The target is a putative immunity protein from Rothia dentocariosa.

Target sequence: METLQSAPDPKDLTLSIDERRELIVWAADCMYRILPIFEKQYPADPRLRQGLAAVAEFNRGALSVGTMRQHALLCHATARDCETPSAQAVARACGHAIAIAHMGAHARNIERYTRKVL

Starting nanobody, numbered sequentially along the chain: QVQLVESGGGLVQAGDSLTLSCAASGRTSDIVFMGWFRQHPGKEREFVASIYRTDGYTYYADSVKGRFTISRDDVKNMVYLQMNSLKPEDTAVYYCAATTWTNLFSPGKFSFYWGQGTQVTVSS

Computed backbone of the complex, before any changes:
């Protein structure tokens, strides 16, 4: 289990899959903290939580990078459906967090979107 | 593809308890999320409670938190809503809803499968 203080450098575009697995855990933890902002407004929309739950499966090697990309795209689709900027920012942040499976640079966007809701 | 049938509704007194049941059939292994909604006369359906299949996470509307409990039995493909301390304002048609892995990834906005509803009437 990685702590938030030990996450790999998100600016390093050459991160290995193991390093991306470390970074995505950090990102998912951040997302779970802000997820209630979205869920209070859209309690019947499972798309964000379902995508974050897939992180554990990805970390166990049970899901491909391609499947994680599909979850990330679904989070961005969710953002387009949101009626408030705060819910939209949470959905965008979740999409970027999940996209770390493909490229670690997505972690850079998490701070930007979390600032919009905190 | 997925069919949902609610049961357990009826007429009760304020303070009573009821258990609603939802039986799922068809392609039930693809279900990832189930929940309960209710519709008061002349109003839109409102969220009541939900449960995720993947991790069992539950969420409740503020108006029912502490009084209602959602649960599931994956072997029987059942979802339950235990309703305690019922109030007249809980009077509504209660609908079971589910969505599937396939629906979440379909083009366009995802949707729910819905049951036909079961009436709950709470008299004072």
């Amino acid at each position: 289990m990685e702590t938030l203080q030990s996450a790999p450098d998100p600016k390093d575009l050459t991160l290995s899959i193991d390093e991306r697995r470390e970074l995505i855990v950090w990102a998912a933890d951040c997302m779970y903290r802000i997820l209630p902002i979205f869920e209070k407004q859209y309690p019947a929309d499972p798309r964000l939580r379902q995508g974050l739950a897939a992180v554990a499966e990805f970390n166990r090697g049970a899901l491909s990078v391609g499947t994680m990309r599909q979850h990330a795209l679904l989070c961005h689709a969710t953002a387009r459906d949101c009626e408030t900027p705060s819910a939209q920012a949470v959905a965008r942040a979740c999409g970027h967090a999940i996209a770390i499976a493909h490229m670690g640079a997505h972690a850079r966007n998490i701070e930007r979107y979390t600032r919009k809701v905190l | 593809q997925v069919q949902l049938v609610e049961s357990g509704g009826g007429l009760v007194q304020a303070g009573d308890s009821l258990t609603l049941s939802c039986a799922a059939s068809g392609r039930t292994s693809d279900i990832v999320f189930m929940g309960w909604f209710r519709q008061h006369p002349g109003k839109e359906r409102e969220f009541v409670a939900s449960i995720y299949r993947t991790d069992g996470y539950t969420y409740y509307a503020d108006s029912v938190k502490g009084r209602f409990t959602i649960s599931r039995d994956d072997v029987k493909n059942m979802v339950y809503l235990q309703m305690n301390s019922l109030k007249p304002e809980d009077t509504a048609v209660y609908y079971c809803a589910a969505t599937t892995w396939t629906n979440l990834f379909s083009p366009g906005k995802f949707s729910f499968y819905w049951g036909q509803g079961t009436q709950v009437t709470v008299s004072s």

All structures and binding effects described here are computed predictions, not experimental measurements.

## Mutant 1: F33W and T99I

The binder's F33 in CDR1 rests against target A44 and P46, while T99 in CDR3 grazes P46. What happens when F33W and T99I enlarge both? Predicted binding is much weaker, and no reliable bound arrangement emerges. Crowding near P46 is possible, but the pair does not reveal which replacement is responsible.

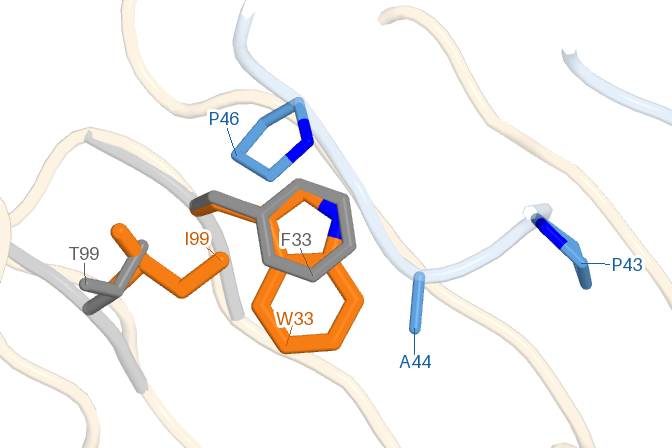
F33W and T99I are overlaid on the parent's pose near P43, A44 and P46, with old side chains gray, new ones orange and target residues blue. These views use one predicted model apiece and draw its polar contacts as dashes; a bond that most other predictions lack is treated as absent in the text.

## Mutant 2: S50L and Y57F

In CDR2, S50 brushes target P43 and Y57 lies against target R49. How does the more hydrophobic combination of S50L and Y57F fare? Computed binding drops sharply, leaving the nanobody's placement uncertain. Leucine's bulk or either lost hydroxyl could be the cause.

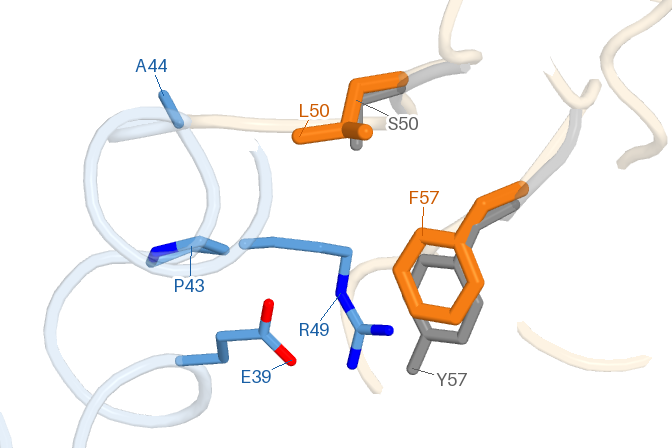
S50L and Y57F are laid onto the parent's pose beside target E39, P43, A44 and R49.

## Mutant 3: T99I

What does T99I do alone, at threonine's glancing contact with target P46? It is predicted to impair binding severely, with no dependable pose. Isoleucine may be too large or too nonpolar here. This replacement could by itself account for mutant 1, leaving the effect of F33W open.

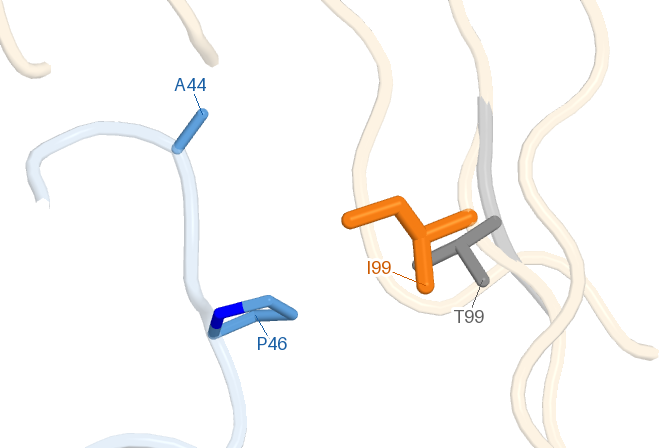
T99I is superimposed on the parent's pose near target A44 and P46.

## Mutant 4: Y59F and F105N

Y59 in CDR2 touches target P43, and F105 in CDR3 covers the target's helical Q70, H71 and L74. What follows from Y59F with F105N? Predicted binding falls steeply, and the complex cannot be modelled with confidence. Small, polar asparagine may cover that helix poorly, though the missing tyrosine hydroxyl could also matter.

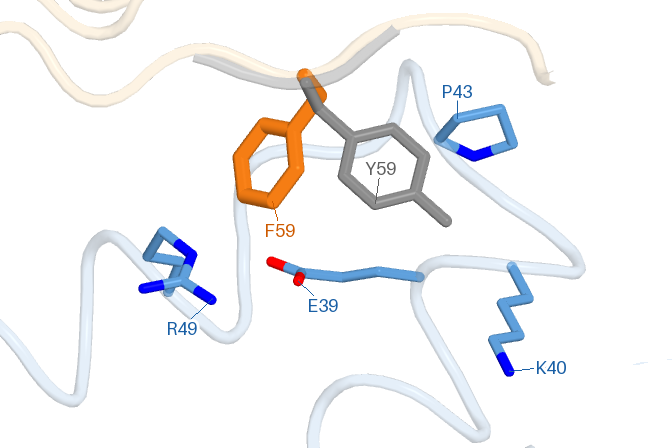
Y59F appears on the parent's pose with target E39, K40, P43 and R49.

## Mutant 5: F110H and F112L

In CDR3, F110 spans target D45, P46 and R47, and F112 meets target A44. How does the interface respond to F110H and F112L? Computed binding goes far down, without a convincing pose. A more polar ring and a smaller aliphatic side chain may cover this stretch less well, but their effects cannot be separated.

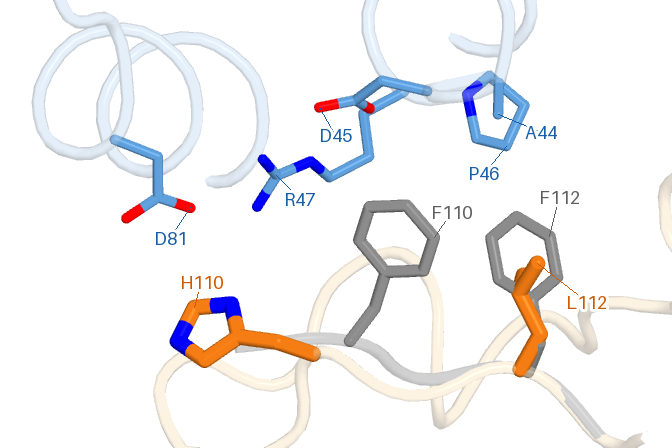
F110H and F112L are overlaid on the parent's pose near target A44 through R47 and D81.

## Mutant 6: F110A

What if F110A alone trims the ring lying on target D45, P46 and R47 to a methyl group? Predicted binding is far weaker, and the nanobody has no clear placement. Alanine probably cannot reach the surface that phenylalanine buries.

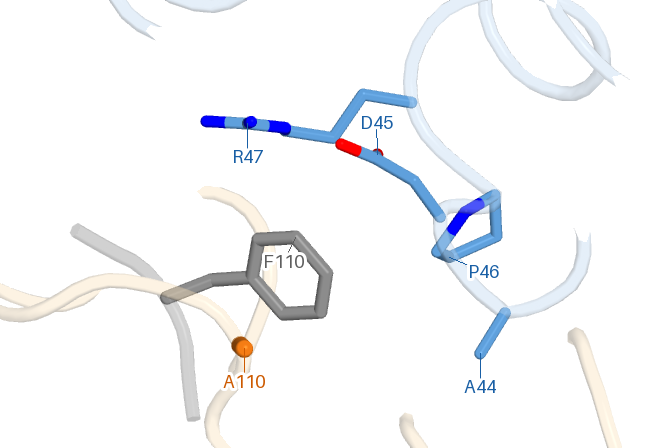
F110A is shown with target A44, D45, P46 and R47.

## Mutant 7: L104I

L104 in CDR3 sits against target P46 and Q50. What comes of moving its branch point with L104I? The replacement is predicted to improve binding, and this mutant becomes the parent. I104 keeps the Q50 contact and exchanges P46 for target R47 and L74. Size and hydrophobicity hardly change, so its shape probably fits better between these helical residues.

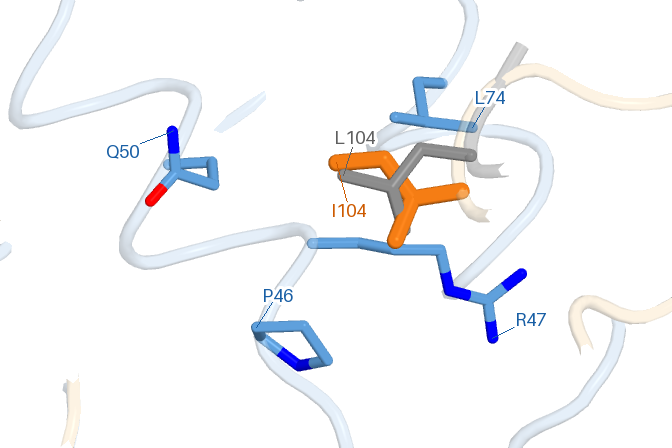
L104I is shown among target P46, R47, Q50 and L74.

## Mutant 8: D55L

In the new parent, D55 in CDR2 lies against target R49 and forms a salt bridge with it. What is the effect of D55L? Computed binding declines greatly, and no trustworthy pose remains. Leucine cannot pair with arginine's positive charge, which likely explains the loss.

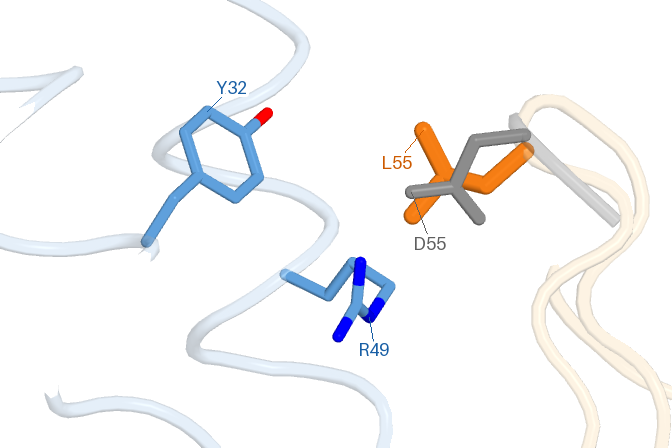
D55L is laid onto the parent's pose near target Y32 and R49.

## Mutant 9: D55W and Y59M

While D55 pairs with target R49, the binder's Y59 hydrogen-bonds to target E39 and touches E39, K40 and P43. How do D55W and Y59M perform together? They are predicted to impair binding heavily, leaving the new contacts uncertain. Removing both a charge and a hydroxyl plausibly costs two polar anchors.

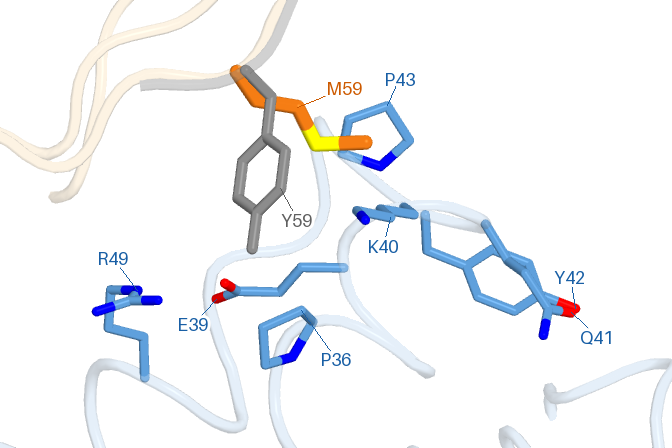
Y59M appears on the parent's pose with target P36, E39 through P43, and R49.

## Mutant 10: Y52I

Y52 in CDR2 hydrogen-bonds to the backbone of target P43 and leans on P46 and R49. Where does Y52I lead? Predicted binding is much weaker, with no well-defined complex. Isoleucine is shorter and has no hydroxyl, so it probably sacrifices both the ring's packing and the bond.

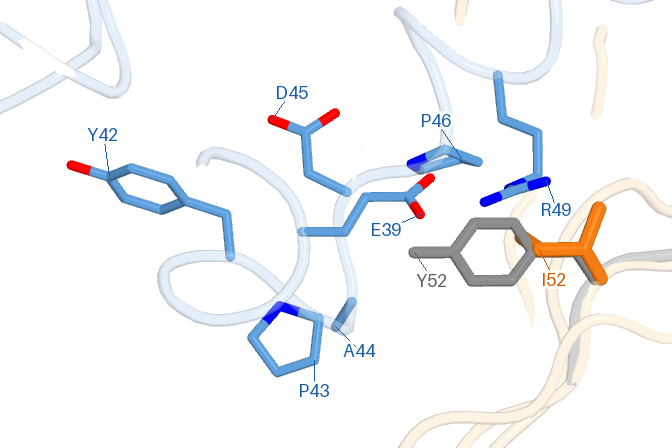
Y52I is superimposed on the parent's pose near target E39, Y42 through P46, and R49.

## Mutant 11: Y52R

What about Y52R, which puts a long hydrogen-bond donor where tyrosine meets target P43, P46 and R49? Computed binding again goes far down, and the pose is unresolved. Arginine is more flexible than tyrosine, and its charge may repel R49.

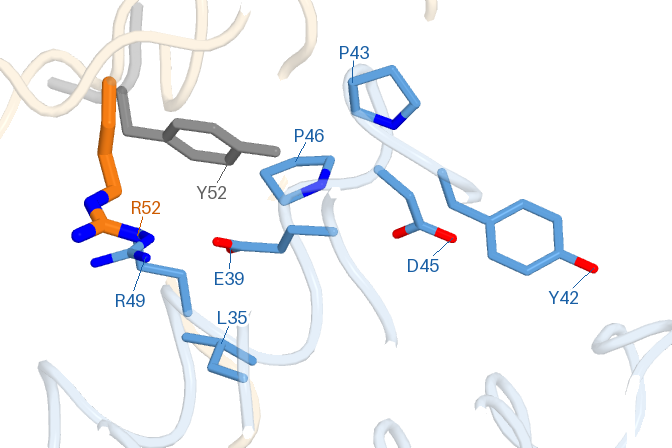
Y52R is overlaid on the parent's pose near target residues including E39, P43, P46 and R49.

## Mutant 12: F33W and T54V

F33 contacts target A44 and P46, and T54 in CDR2 touches target A53. What results from pairing F33W with T54V? Predicted binding is stronger, so both replacements join L104I in the parent.

W33 keeps the A44 contact, gives up P46 and hydrogen-bonds to the backbone of target P43, something phenylalanine's ring cannot do. V54 touches target R49 as well as A53, with a methyl group in place of threonine's hydroxyl. The new bond, the added nonpolar packing or both may help, since neither replacement is tested alone.

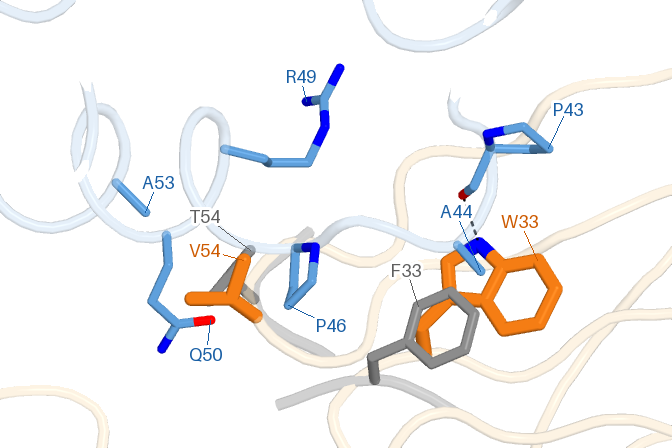
F33W and T54V are shown with target P43, A44, P46, R49, Q50 and A53.

## Mutant 13: I104T and F105I

In this parent, I104 touches target Q50, and F105 rests on target Q70 and H71. What do I104T and F105I bring? The pair is predicted to impair binding greatly.

The nanobody shifts: T104 has no stable target contact, and I105 only skims target D81. Binder W101 gains contact with Q70 and F110 with A44, but V32 leaves P46, and W33 loses both A44 and its bond to P43. The original hydrophobic pair may therefore help hold CDR1 in position on the target too.

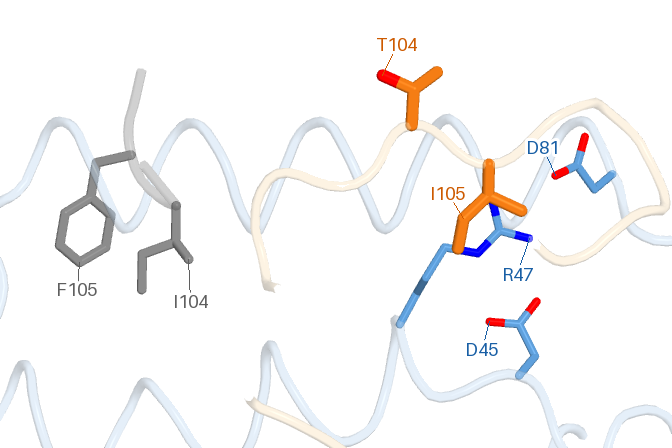
I104T and F105I appear near target D45, R47 and D81, with the parent laid onto the new pose.

## Mutant 14: Y57S

The ring of Y57 lies against target R49. What happens when Y57S keeps a hydroxyl but removes the ring? Computed binding drops a long way, even though S57 hydrogen-bonds to R49. Broad aromatic contact with arginine seems to be worth more here than a small polar contact that must compete with water.

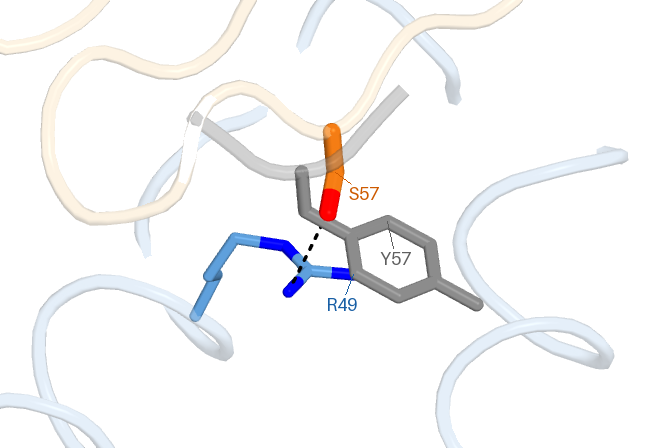
Y57S is shown beside target R49.

## Mutant 15: Y52S and Y59R

Both Y52 and Y59 now touch and hydrogen-bond to target E39. Y52 also retains its links to P43, P46 and R49, while Y59 meets target K40. How do Y52S and Y59R fare? Predicted binding is far weaker, with no credible pose. Dismantling the tyrosine network around E39 is a likely reason, though each replacement's share is unknown.

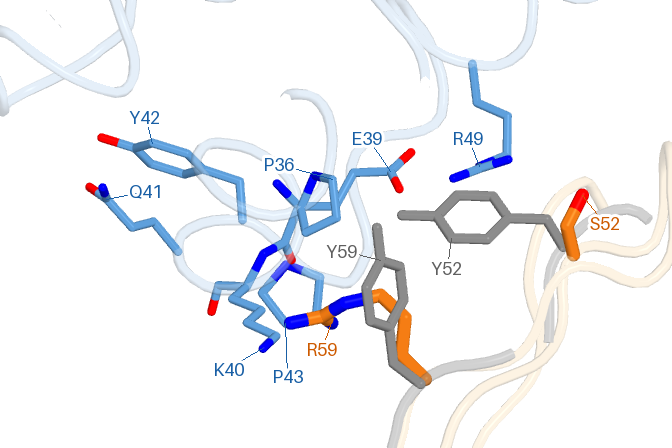
Y52S and Y59R are laid onto the parent's pose near target P36, E39 through P43, and R49.

## Mutant 16: Y52F

Y52 bonds to target E39 and the P43 backbone while resting on P46 and R49. What if Y52F removes only its hydroxyl? Computed binding falls sharply. The nanobody docks differently, placing F52 against target Q70, H71 and L74. Together with the other replacements here, this suggests that the site needs a hydroxyl held in place by a rigid ring.

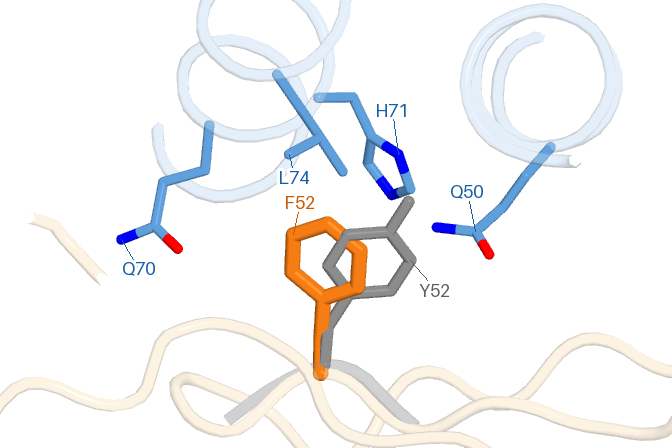
Y52F appears near target Q50, Q70, H71 and L74, with the parent laid onto the new pose.

## Mutant 17: F110L

F110 still covers target D45, P46 and R47. How does F110L compare? Predicted binding is essentially unchanged, and the parent keeps phenylalanine. L110 contacts only D45, and binder D55 loses its packing against R49, so the contacts do not readily explain the tolerance. Leucine may retain enough hydrophobic bulk where alanine does not, although they are tested in different parents.

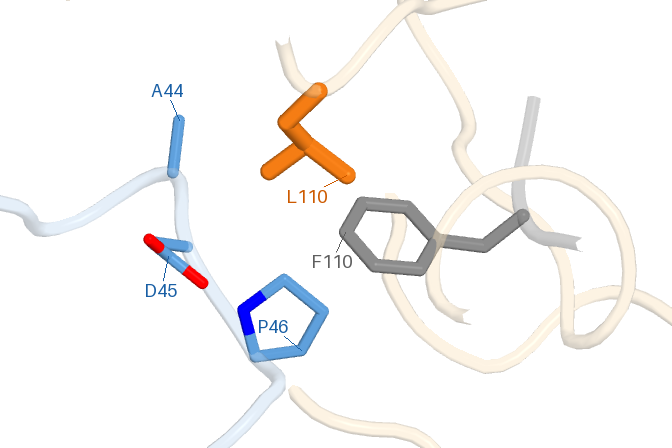
F110L appears near target A44, D45 and P46, with the parent laid onto the new pose.

## Mutant 18: T99I

T99 now sits against target P46, which it only grazes in the starting design. What does T99I do in this setting? It is predicted to impair binding severely, and no reliable pose emerges. The same result in two parents suggests little room for a larger, nonpolar side chain.

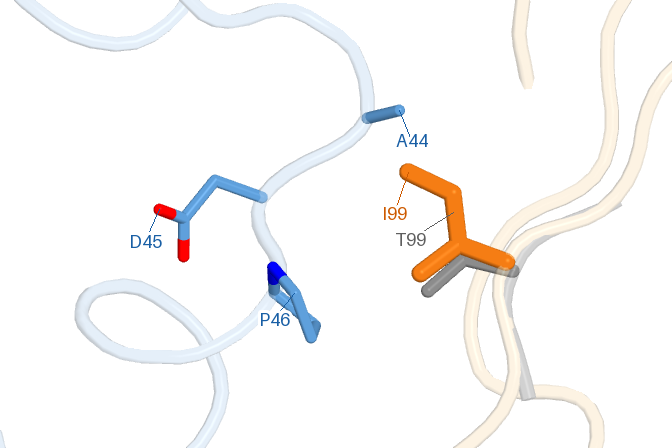
T99I is overlaid on the parent's pose beside target A44, D45 and P46.

## What this target wants from a binder

The best design is mutant 12, carrying F33W, T54V and L104I. Its predicted binding is much stronger than that of the starting nanobody, and its interface is modelled with confidence.

Final sequence: QVQLVESGGGLVQAGDSLTLSCAASGRTSDIVWMGWFRQHPGKEREFVASIYRVDGYTYYADSVKGRFTISRDDVKNMVYLQMNSLKPEDTAVYYCAATTWTNIFSPGKFSFYWGQGTQVTVSS

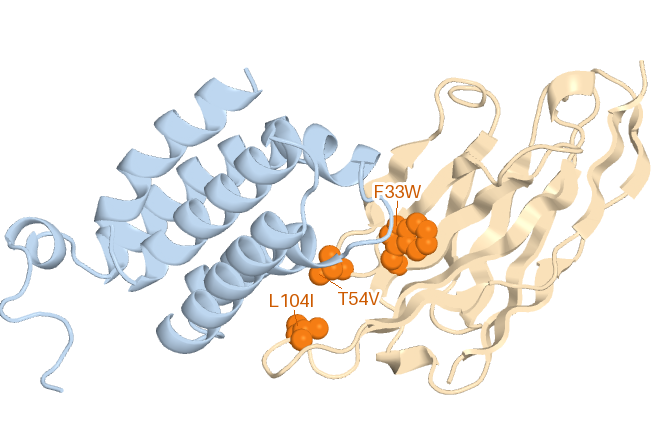
The final complex shows the target in pale blue and the binder in pale orange, with the replaced side chains as orange spheres.

The predictions favor aromatic side chains around the target's P43 to R47 stretch, supplied by binder W33, F47, Y52, F110 and F112, with the smaller V32 and T99 beside P46. They also favor precisely placed polar groups: W33 and Y52 bond to the P43 backbone, and Y52 and Y59 bond to target E39. Target R49 is best served by an acid at binder position 55 and a ring at 57. Hydrophobic V54, I104 and F105 cover helical surface at target A53, Q50 and Q70 with H71, respectively. The evidence for positions 33, 54, 59, 105 and 112 comes only from paired replacements.

The predictions argue against replacing Y52, even with phenylalanine, making D55 hydrophobic, shrinking Y57 to serine, placing isoleucine at 99, or reducing I104 and F105 together. At 110, they tolerate leucine but disfavor a side chain as small as alanine.